User: The target is a bacterial HAD family hydrolase: MHKFQSRPKAVLFDMDGVIIDSMPYHFIAWFETLKPMGVKVNSFDVYSREGENWRKTIADLLKRSKLEYCKKEIDRILPEKQRLFKKYFKRFIFKGTLETLCCLKKKGYLLGLVTGTYADSIKSVLPGDMYKLFDCIVSGDSTKHGKPHPEPYLTAAKKLNLKPKECAVVENSPLGTQSAKRAGMFCVAITSSLPVEYLKRADIIIDDIIELQKLFCGRH
The starting design is a 65-residue minibinder: MDDEEQLKILKKLAERFGELLEDILQEYLKAKKSGGDPSLVRFYEKQLRTIKRRYREVLKEEEKQ

In silico complex, binder last:
């Protein structure tokens, strides 16, 4: 059982691969969007870069493929990816997620949602009853820098009027874990998307979101 | 959305999962080659299981249509 030197006041959640088992549909959407452009993308590209600003991801993939596209063509990529994601998406909430979020709220934690996903996409995938549980939401289009930059998590702390040391982060990706640590926050990583070897910068690694109840809602 | 349109979307999604499983298998085999990264091998093993499970779910939903 882990002991906090001082218990956090907020828990900040990544969305994809933490709350929603959505990563396969992100992969399909990116794969289908990029294939006609001659850009090869595999599942590791998508899963390991989750949370990154999409323009940086595309720039790196284009460089790897030795391809160049004009700004107009690049600007069409995300809208097409979002269209395909919405077309194919089947919502799957990790078991015990709503129960865990409710437990944290009852225990007095503030909840933040911090995602590289754009605001319009969040509303289409997250159930309304879960959306309402978050005291702040930081979307990919509301920050200048994406993960692994600390800005997304620092923005959440600022919206909650909290210091970074008063926040804990729940993540599933190496870039998200780096973002949380660079923000000066305690980080719990979930192995839902990547094995433990990619998550070693986290303070705690868990396998299931339900484990957060013991960690944050237990008496100590 | 009517049943016929739902079925068309489900059939297309099933095609995409099939293509992805083939691509993931190729990446898995590449990662297993001599000197392969065990972490990457484990990642692709998990990917094969996850994508196969989602594929089966789509096929079940397609049968209901």
């Amino acid at each position: 059982m882990h002991k906090f030197q001082s218990r956090p006041k907020a828990v900040l959640f990544d969305m994809d691969g933490v709350i929603i088992d959505s990563m396969p549909y992100h992969f399909i959407a990116w794969f289908e969007t990029l294939k006609p452009m001659g850009v090869k993308v595999n599942s590791f590209d998508v899963y390991s870069r989750e949370g990154e600003n999409w323009r940086k991801t595309i720039a790196d993939l284009l460089k790897r493929s030795k391809l160049e596209y004009c700004k107009k063509e690049i600007d069409r990529i995300l809208p097409e990816k979002q269209r395909l994601f919405k077309k194919y998406f089947k919502r799957f909430i990790f078991k015990g997620t709503l129960e865990t979020l409710c437990c944290l709220k009852k225990k007095g934690y503030l909840l933040g949602l911090v995602t590289g996903t754009y605001a319009d996409s969040i509303k289409s995938v997250l159930p309304g009853d879960m959306y309402k549980l978050f005291d702040c939401i930081v979307s990919g289009d509301s920050t200048k820098h994406g993960k692994p930059h600390p800005e997304p998590y620092l923005t959440a702390a600022k919206k909650l009027n909290l210091k970074p040391k008063e926040c804990a982060v729940v993540e599933n990706s190496p870039l998200g874990t780096q973002s949380a640590k660079r923000a000066g926050m305690f980080c719990v990583a979930i192995t839902s998307s990547l094995p433990v070897e990619y998550l070693k910068r986290a303070d705690i690694i868990i396998d299931d979101i339900i484990e957060l109840q013991k960690l944050f809602c237990g008496r100590h | 959305m009517d049943d016929e349109e739902q079925l068309k979307i489900l059939k297309k999604l099933a095609e995409r999962f099939g293509e992805l499983l083939e691509d993931i298998l190729q990446e898995y085999l590449k990662a297993k080659k001599s000197g392969g990264d065990p972490s990457l091998v484990r990642f692709y093993e998990k990917q094969l299981r996850t994508i196969k499970r989602r594929y089966r779910e789509v096929l079940k939903e397609e049968e209901k249509q």
Where do they meet?

Advisor: The binder lays two helices across a largely helical surface. Helix 1 covers the target's Tyr25, Phe27, Ile28, Phe31 and Tyr88. Helix 2 runs from the target's Phe44, Tyr47 and the stretch around Pro195 toward Asp21 and Phe92. All structures and binding effects described here come from computational prediction, not from laboratory measurement.

User: If R54H were the only difference from the starting design, would predicted binding remain the same?

Advisor: No, it would increase. The binder's Arg54, on helix 2, forms a salt bridge with the target's Asp21 and touches Phe92. His54 hydrogen-bonds to Asp21 and Tyr25 while nestling against Pro24, Tyr25 and Phe92. A compact polar ring seems to suit this partly aromatic spot better than a long, flexible cation. This mutant becomes the parent sequence, the baseline for comparison.

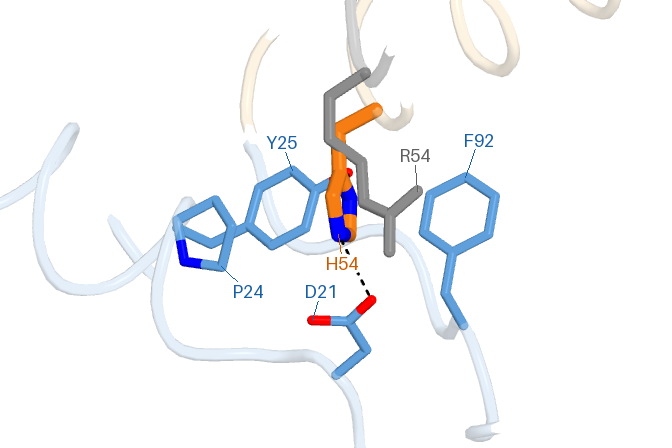
R54H beside the target's Asp21, Pro24, Tyr25 and Phe92, with the old side chain gray, the new one orange and target residues blue. Here and below, any dashes link polar atoms that lie close in one sampled model; the discussion ignores those that don't recur across predictions.

User: Classify D23E+L40F+I51M as predicted to enhance affinity, reduce it or leave it alone.

Advisor: Affinity-reducing, in the model. On helix 1, Glu23 reaches the target's Phe31 and Asn42, where Asp23 only grazes Phe31. On helix 2, Phe40 meets the target's Phe44 as Leu40 does, but Met51 loses Ile51's contact with the target's Pro24. That loss may matter, though no substitution is isolated. The parent sequence stays.

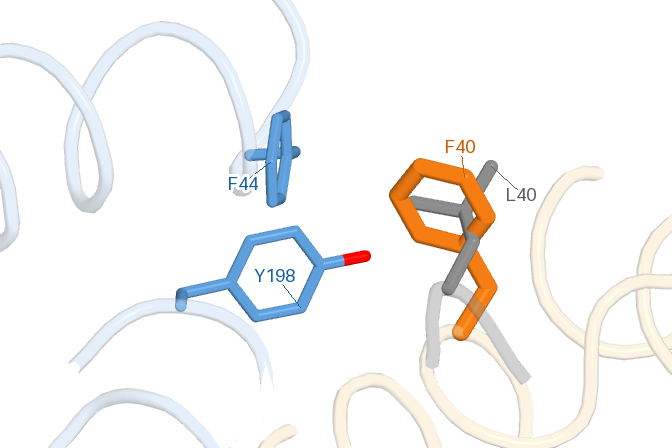
L40F with the target's Phe44 and Tyr198.

User: Is predicted binding diminished in the R16A+L40F+F43M mutant?

Advisor: Yes, diminished. Ala16 cannot form Arg16's salt bridge with the target's Glu32. Phe40 leaves the target's Phe44 for Pro195 and Glu197, and Met43 lacks Phe43's contacts with the target's Ser43, Phe44 and Tyr47. The binder shifts, pulling its Leu20 off the target's Ile28 and Phe31 and its Ile24 off Phe27. New helix 1 contacts apparently do not compensate.

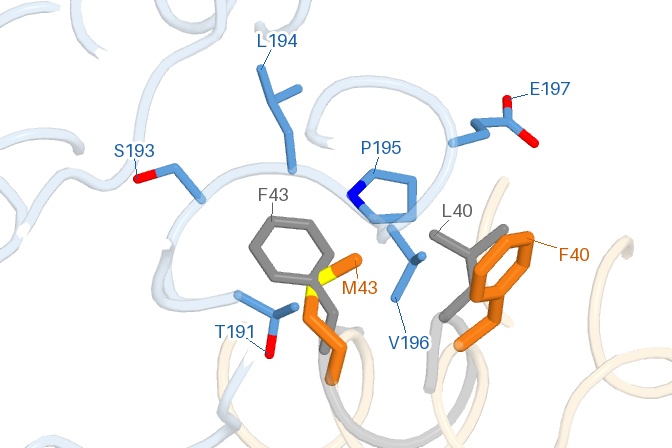
F43M and L40F near the target's Thr191 and Ser193 through Glu197, with the old binder laid onto the new pose.

User: Is binding predicted to be gained or reduced with L13Y?

Advisor: Reduced, and sharply. The binder's Leu13, on helix 1, sits among the target's Tyr25, Tyr88 and Lys90, while Tyr13 makes no lasting contact with the target. The space probably fits a branched aliphatic side chain but not a larger, rigid ring.

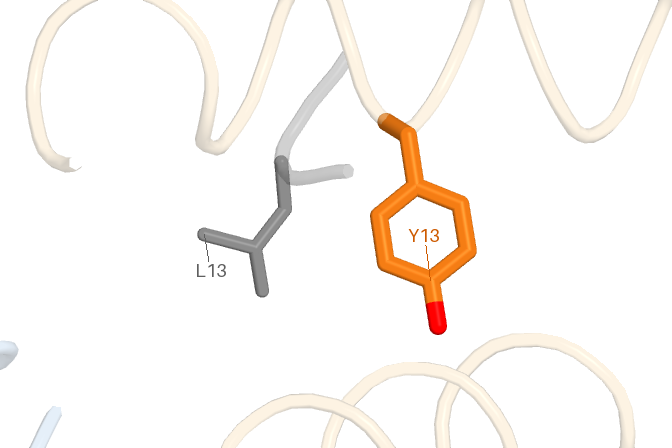
L13Y, with the old binder laid onto the new pose and no target residue near enough to draw.

User: Does Y44F undermine what the parent sequence does well in the model?

Advisor: Yes, it undermines predicted binding. The binder's Tyr44, on helix 2, only brushes the target's Asn42, Ser43 and Phe44, and the phenylalanine loses even that. The binder moves, and its Leu20 and Ile24 give up hydrophobic contacts with the target's Phe27, Ile28 and Phe31. Such faint original contacts do not explain why removing a hydroxyl matters.

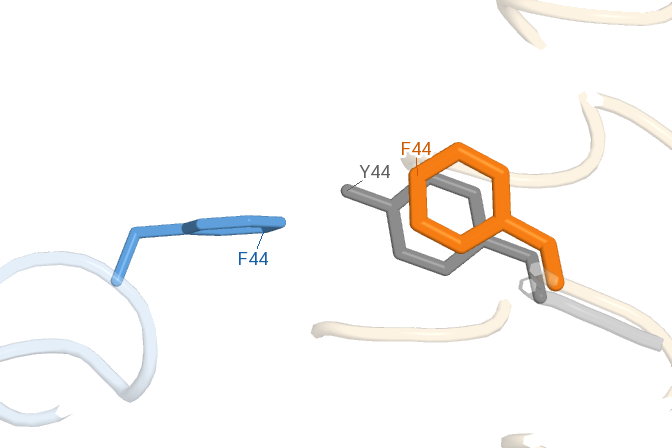
Y44F near the target's Phe44, with the old binder laid onto the new pose.

User: Say what R16N does to the modelled interaction.

Advisor: It is predicted to loosen it greatly. The binder's Arg16, on helix 1, rests against the target's Ile28 and pairs with Glu32, whereas Asn16 holds on to neither. Length and positive charge both seem useful here, consistent with the earlier loss in the mutant containing Ala16.

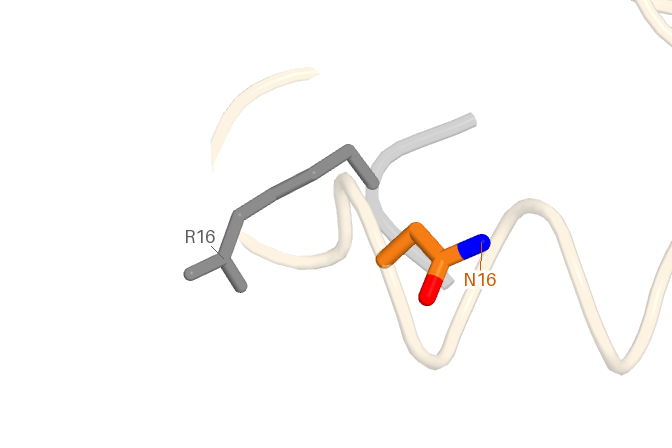
R16N, with the old binder laid onto the new pose and no target residue within drawing range.

User: If F43V were the only difference from the parent sequence, would predicted binding remain the same?

Advisor: Yes, about the same. Val43 keeps Phe43's contacts with the target's Phe44, Leu194 and Pro195, drops Ser43 and Tyr47, and adds Tyr198. The binder's Ile24 picks up the target's Ser43, which may offset the loss. A ring is evidently not essential, but without a gain, Phe43 stays.

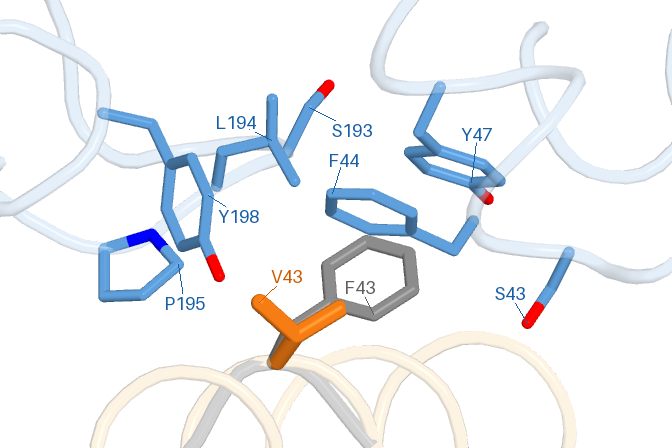
F43V among the target's Ser43, Phe44, Tyr47, Ser193, Leu194, Pro195 and Tyr198.

User: How would you classify L13F for predicted affinity?

Advisor: Strongly affinity-reducing, as modelled. Phe13, like Tyr13, fails to keep Leu13's contacts with the target's Tyr25, Tyr88 and Lys90. Since it has no hydroxyl, the ring's size or shape is the likelier problem in both mutants.

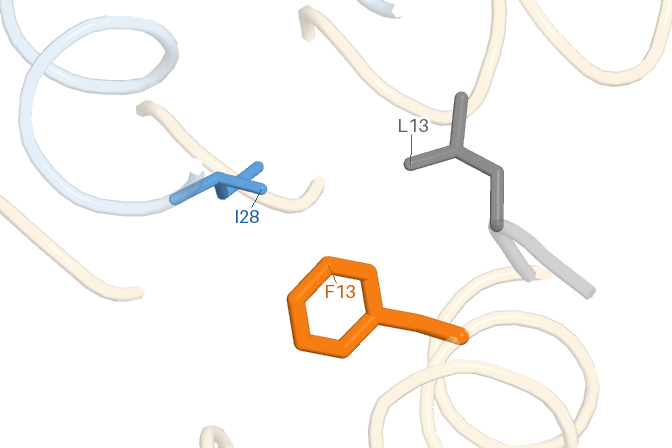
L13F near the target's Ile28, with the old binder laid onto the new pose.

User: Is computed binding diminished in the D37M mutant?

Advisor: Yes, severely, and the binder can no longer be placed reliably. Its Asp37, in the loop between the helices, only skims the target's Tyr198, too little to explain the result. Aspartate often caps the start of a helix, so it may support the binder's own shape.

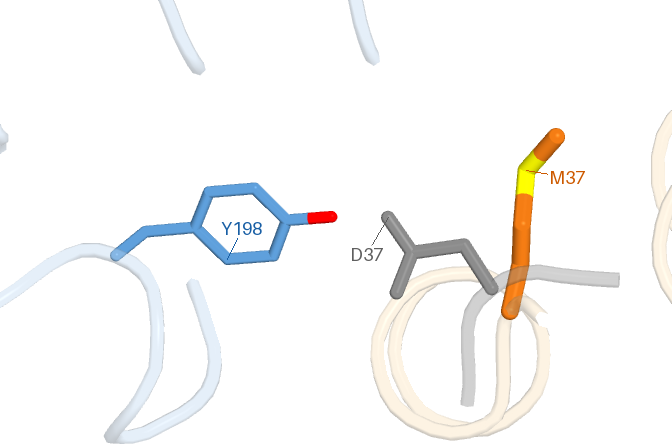
D37M beside the target's Tyr198.

User: Is predicted binding gained or reduced with S39V?

Advisor: Neither; it is essentially unchanged. The binder's Ser39, early in helix 2, touches the target's Glu197 and hydrogen-bonds to Tyr198. Val39 loses that bond but touches both residues and Pro195, apparently an even trade. Ser39 is retained.

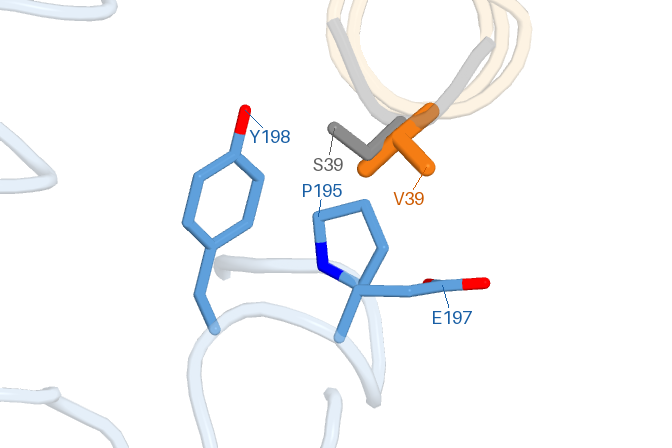
S39V with the target's Pro195, Glu197 and Tyr198.

User: Does F43I undermine the parent sequence's predicted binding?

Advisor: Yes, the predicted loss is large. Phe43 bridges the target's Phe44 and Tyr47 on one side and Leu194 and Pro195 on the other, while with Ile43 no dependable binding arrangement emerges. Valine is tolerated and is also β-branched, so neither branching nor losing the ring accounts for this. The contacts leave it unexplained.

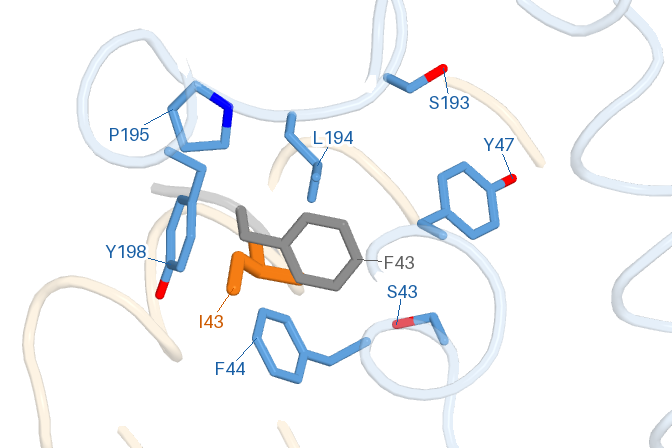
F43I among the target's Ser43, Phe44, Tyr47, Ser193, Leu194, Pro195 and Tyr198.

User: What does S39E+R42I+F43Y do to the interaction?

Advisor: It loosens it, according to the prediction. Glu39 loses Ser39's hydrogen bond to the target's Tyr198, and Ile42 loses Arg42's salt bridge with Glu197. Tyr43 hydrogen-bonds to the target's backbone at Ser193 and Leu194 but leaves Phe44 and Tyr47. The binder shifts, again stripping contacts from its Leu20 and Ile24. Blame cannot be assigned to one substitution.

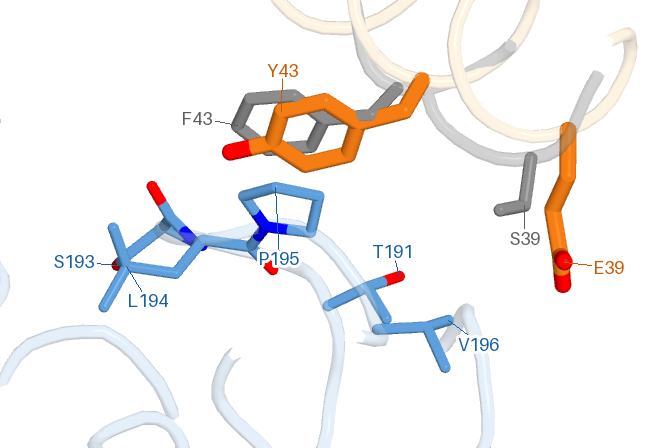
F43Y and S39E near the target's Thr191 and Ser193 through Val196, with the old binder laid onto the new pose.

User: If F43R+Q47W+E57D were the only changes to the parent sequence, would predicted binding hold?

Advisor: No, it would fall steeply, leaving no trustworthy model of the complex. In the parent sequence, Phe43 and Gln47 both meet the target's Ser43 and Tyr47, and Glu57 touches its Phe92. A charge in a hydrophobic patch and a bulky tryptophan next to it are plausible causes, but the effects cannot be separated.

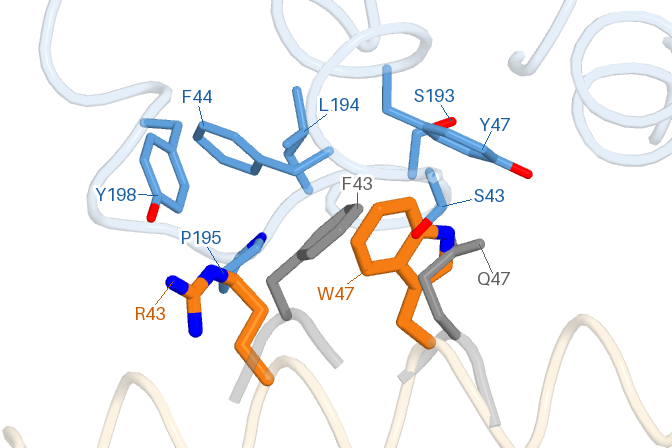
F43R and Q47W laid onto the earlier design's pose, near the target's Ser43, Phe44, Tyr47, Ser193, Leu194, Pro195 and Tyr198.

User: Classify Q47I by its predicted effect on affinity.

Advisor: Affinity-enhancing, in the model. The binder's Gln47, midway along helix 2, touches the target's Ser43 and Tyr47; Ile47 keeps just Tyr47. A nonpolar side chain probably suits that aromatic ring better than an amide does. The binder's Ile24 also reaches the target's Ser43, and its Asp23 gains a salt bridge with the target's Lys40. Q47I joins R54H in the parent sequence.

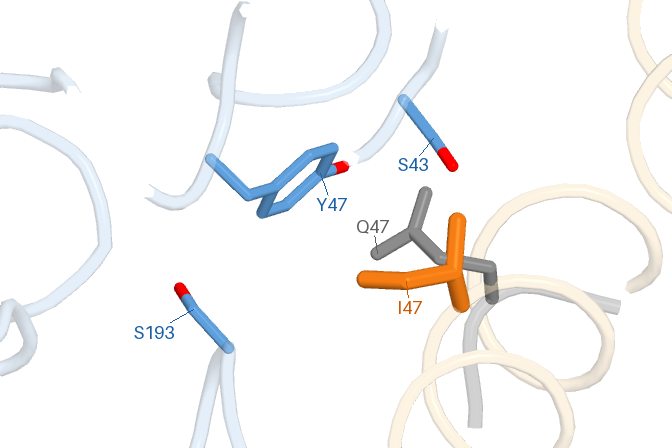
Q47I with the target's Ser43, Tyr47 and Ser193.

User: Is predicted binding diminished in L10E+L13E+H54Y?

Advisor: Yes, greatly. Glu10 loses Leu10's faint contact with the target's Lys90, Glu13 loses Leu13's whole niche, and the binder's Ile9 and Lys12 come away from the target's Tyr88. Tyr54 keeps His54's contacts except the hydrogen bond to the target's Tyr25. Given the other position 13 mutants, L13E is the leading suspect, though it is not isolated.

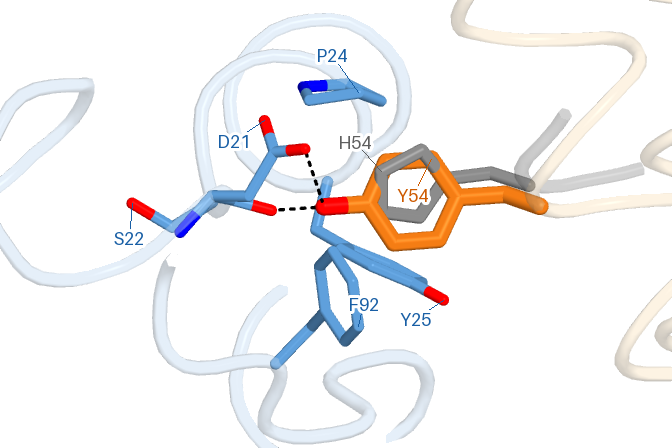
H54Y with the target's Asp21, Ser22, Pro24, Tyr25 and Phe92.

User: Is binding expected to be gained or reduced with K12E?

Advisor: Neither; the prediction is about level. The binder's Lys12, on helix 1, lies against the target's Tyr88. Glu12 keeps that contact, hydrogen-bonds to Tyr88 and forms a salt bridge with Lys87, while the binder's Ile24 slips off the target's Ser43. Exposed polar bonds compete with water, which may be why they add little. The parent sequence is unchanged.

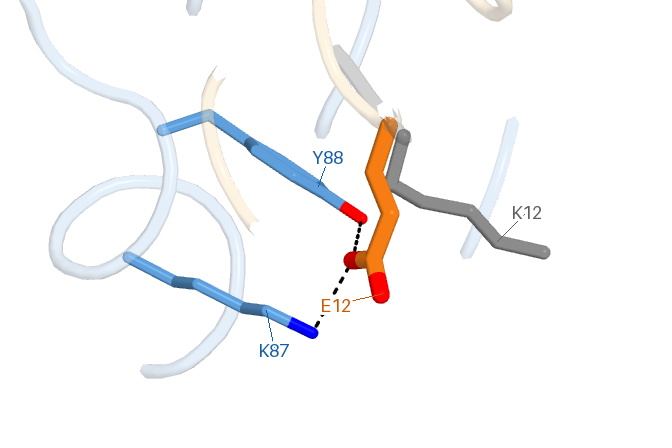
K12E with the target's Lys87 and Tyr88.

User: Does K12E+L20V+E57F undermine what the parent sequence already does well?

Advisor: No, it is predicted to build on it. Glu12 again bonds with the target's Lys87 and Tyr88. The smaller Val20 keeps Leu20's contacts with Phe27, Ile28 and Phe31. Phe57 touches the target's Lys90 as well as Phe92, where Glu57 meets only Phe92, and a ring plausibly suits that surface better than a carboxylate. K12E alone is neutral, which points toward the other substitutions or the combination. All three are kept.

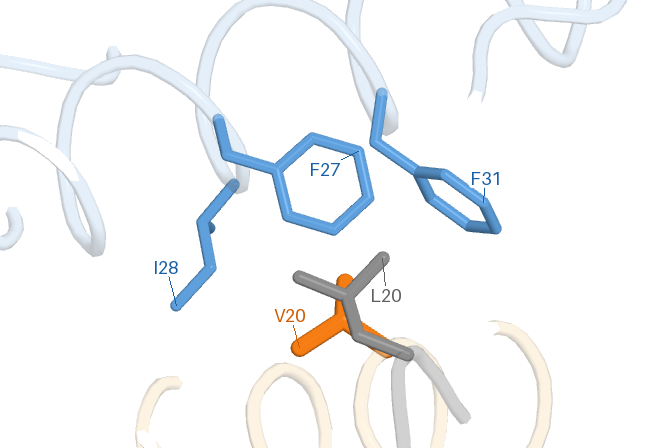
L20V against the target's Phe27, Ile28 and Phe31.

User: Which design comes out best, and what does this target want from a binder?

Advisor: The best is K12E+L20V+Q47I+R54H+E57F, predicted to bind far better than the start, with a confidently modelled interface: MDDEEQLKILKELAERFGEVLEDILQEYLKAKKSGGDPSLVRFYEKILRTIKRHYRFVLKEEEKQ

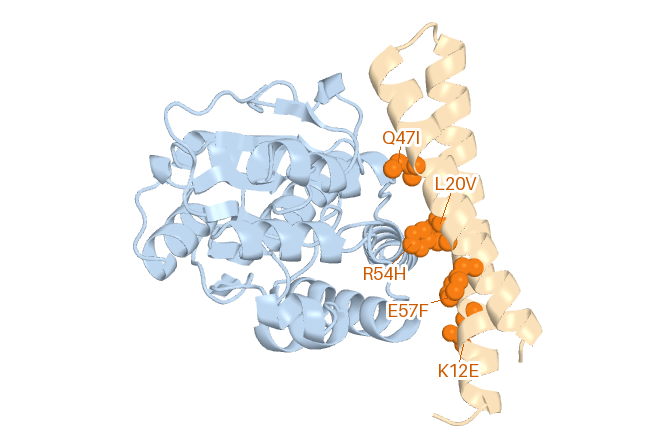
The final complex, with the target pale blue, the binder pale orange and the side chains that differ from the start as orange spheres.

On binder helix 1, the predictions favor leucine at 13 beside the target's Tyr25 and Tyr88, and arginine at 16 reaching Glu32. They also favor aliphatic side chains at 20 and 24 over the target's Phe27, Ile28 and Phe31; mutants that shift the binder off that patch fare worse.

On helix 2, they favor isoleucine at 47 against the target's Tyr47, and histidine at 54 bonding to Asp21 and Tyr25, each supported by a single substitution. Position 43 takes phenylalanine or valine between the target's Phe44 and Pro195. Glu12, Val20 and Phe57 are favored only as a set.

The predictions argue against rings at 13, a short neutral side chain at 16 and isoleucine at 43. They also favor keeping the binder's Asp37 and Tyr44, which matter despite hardly meeting the target.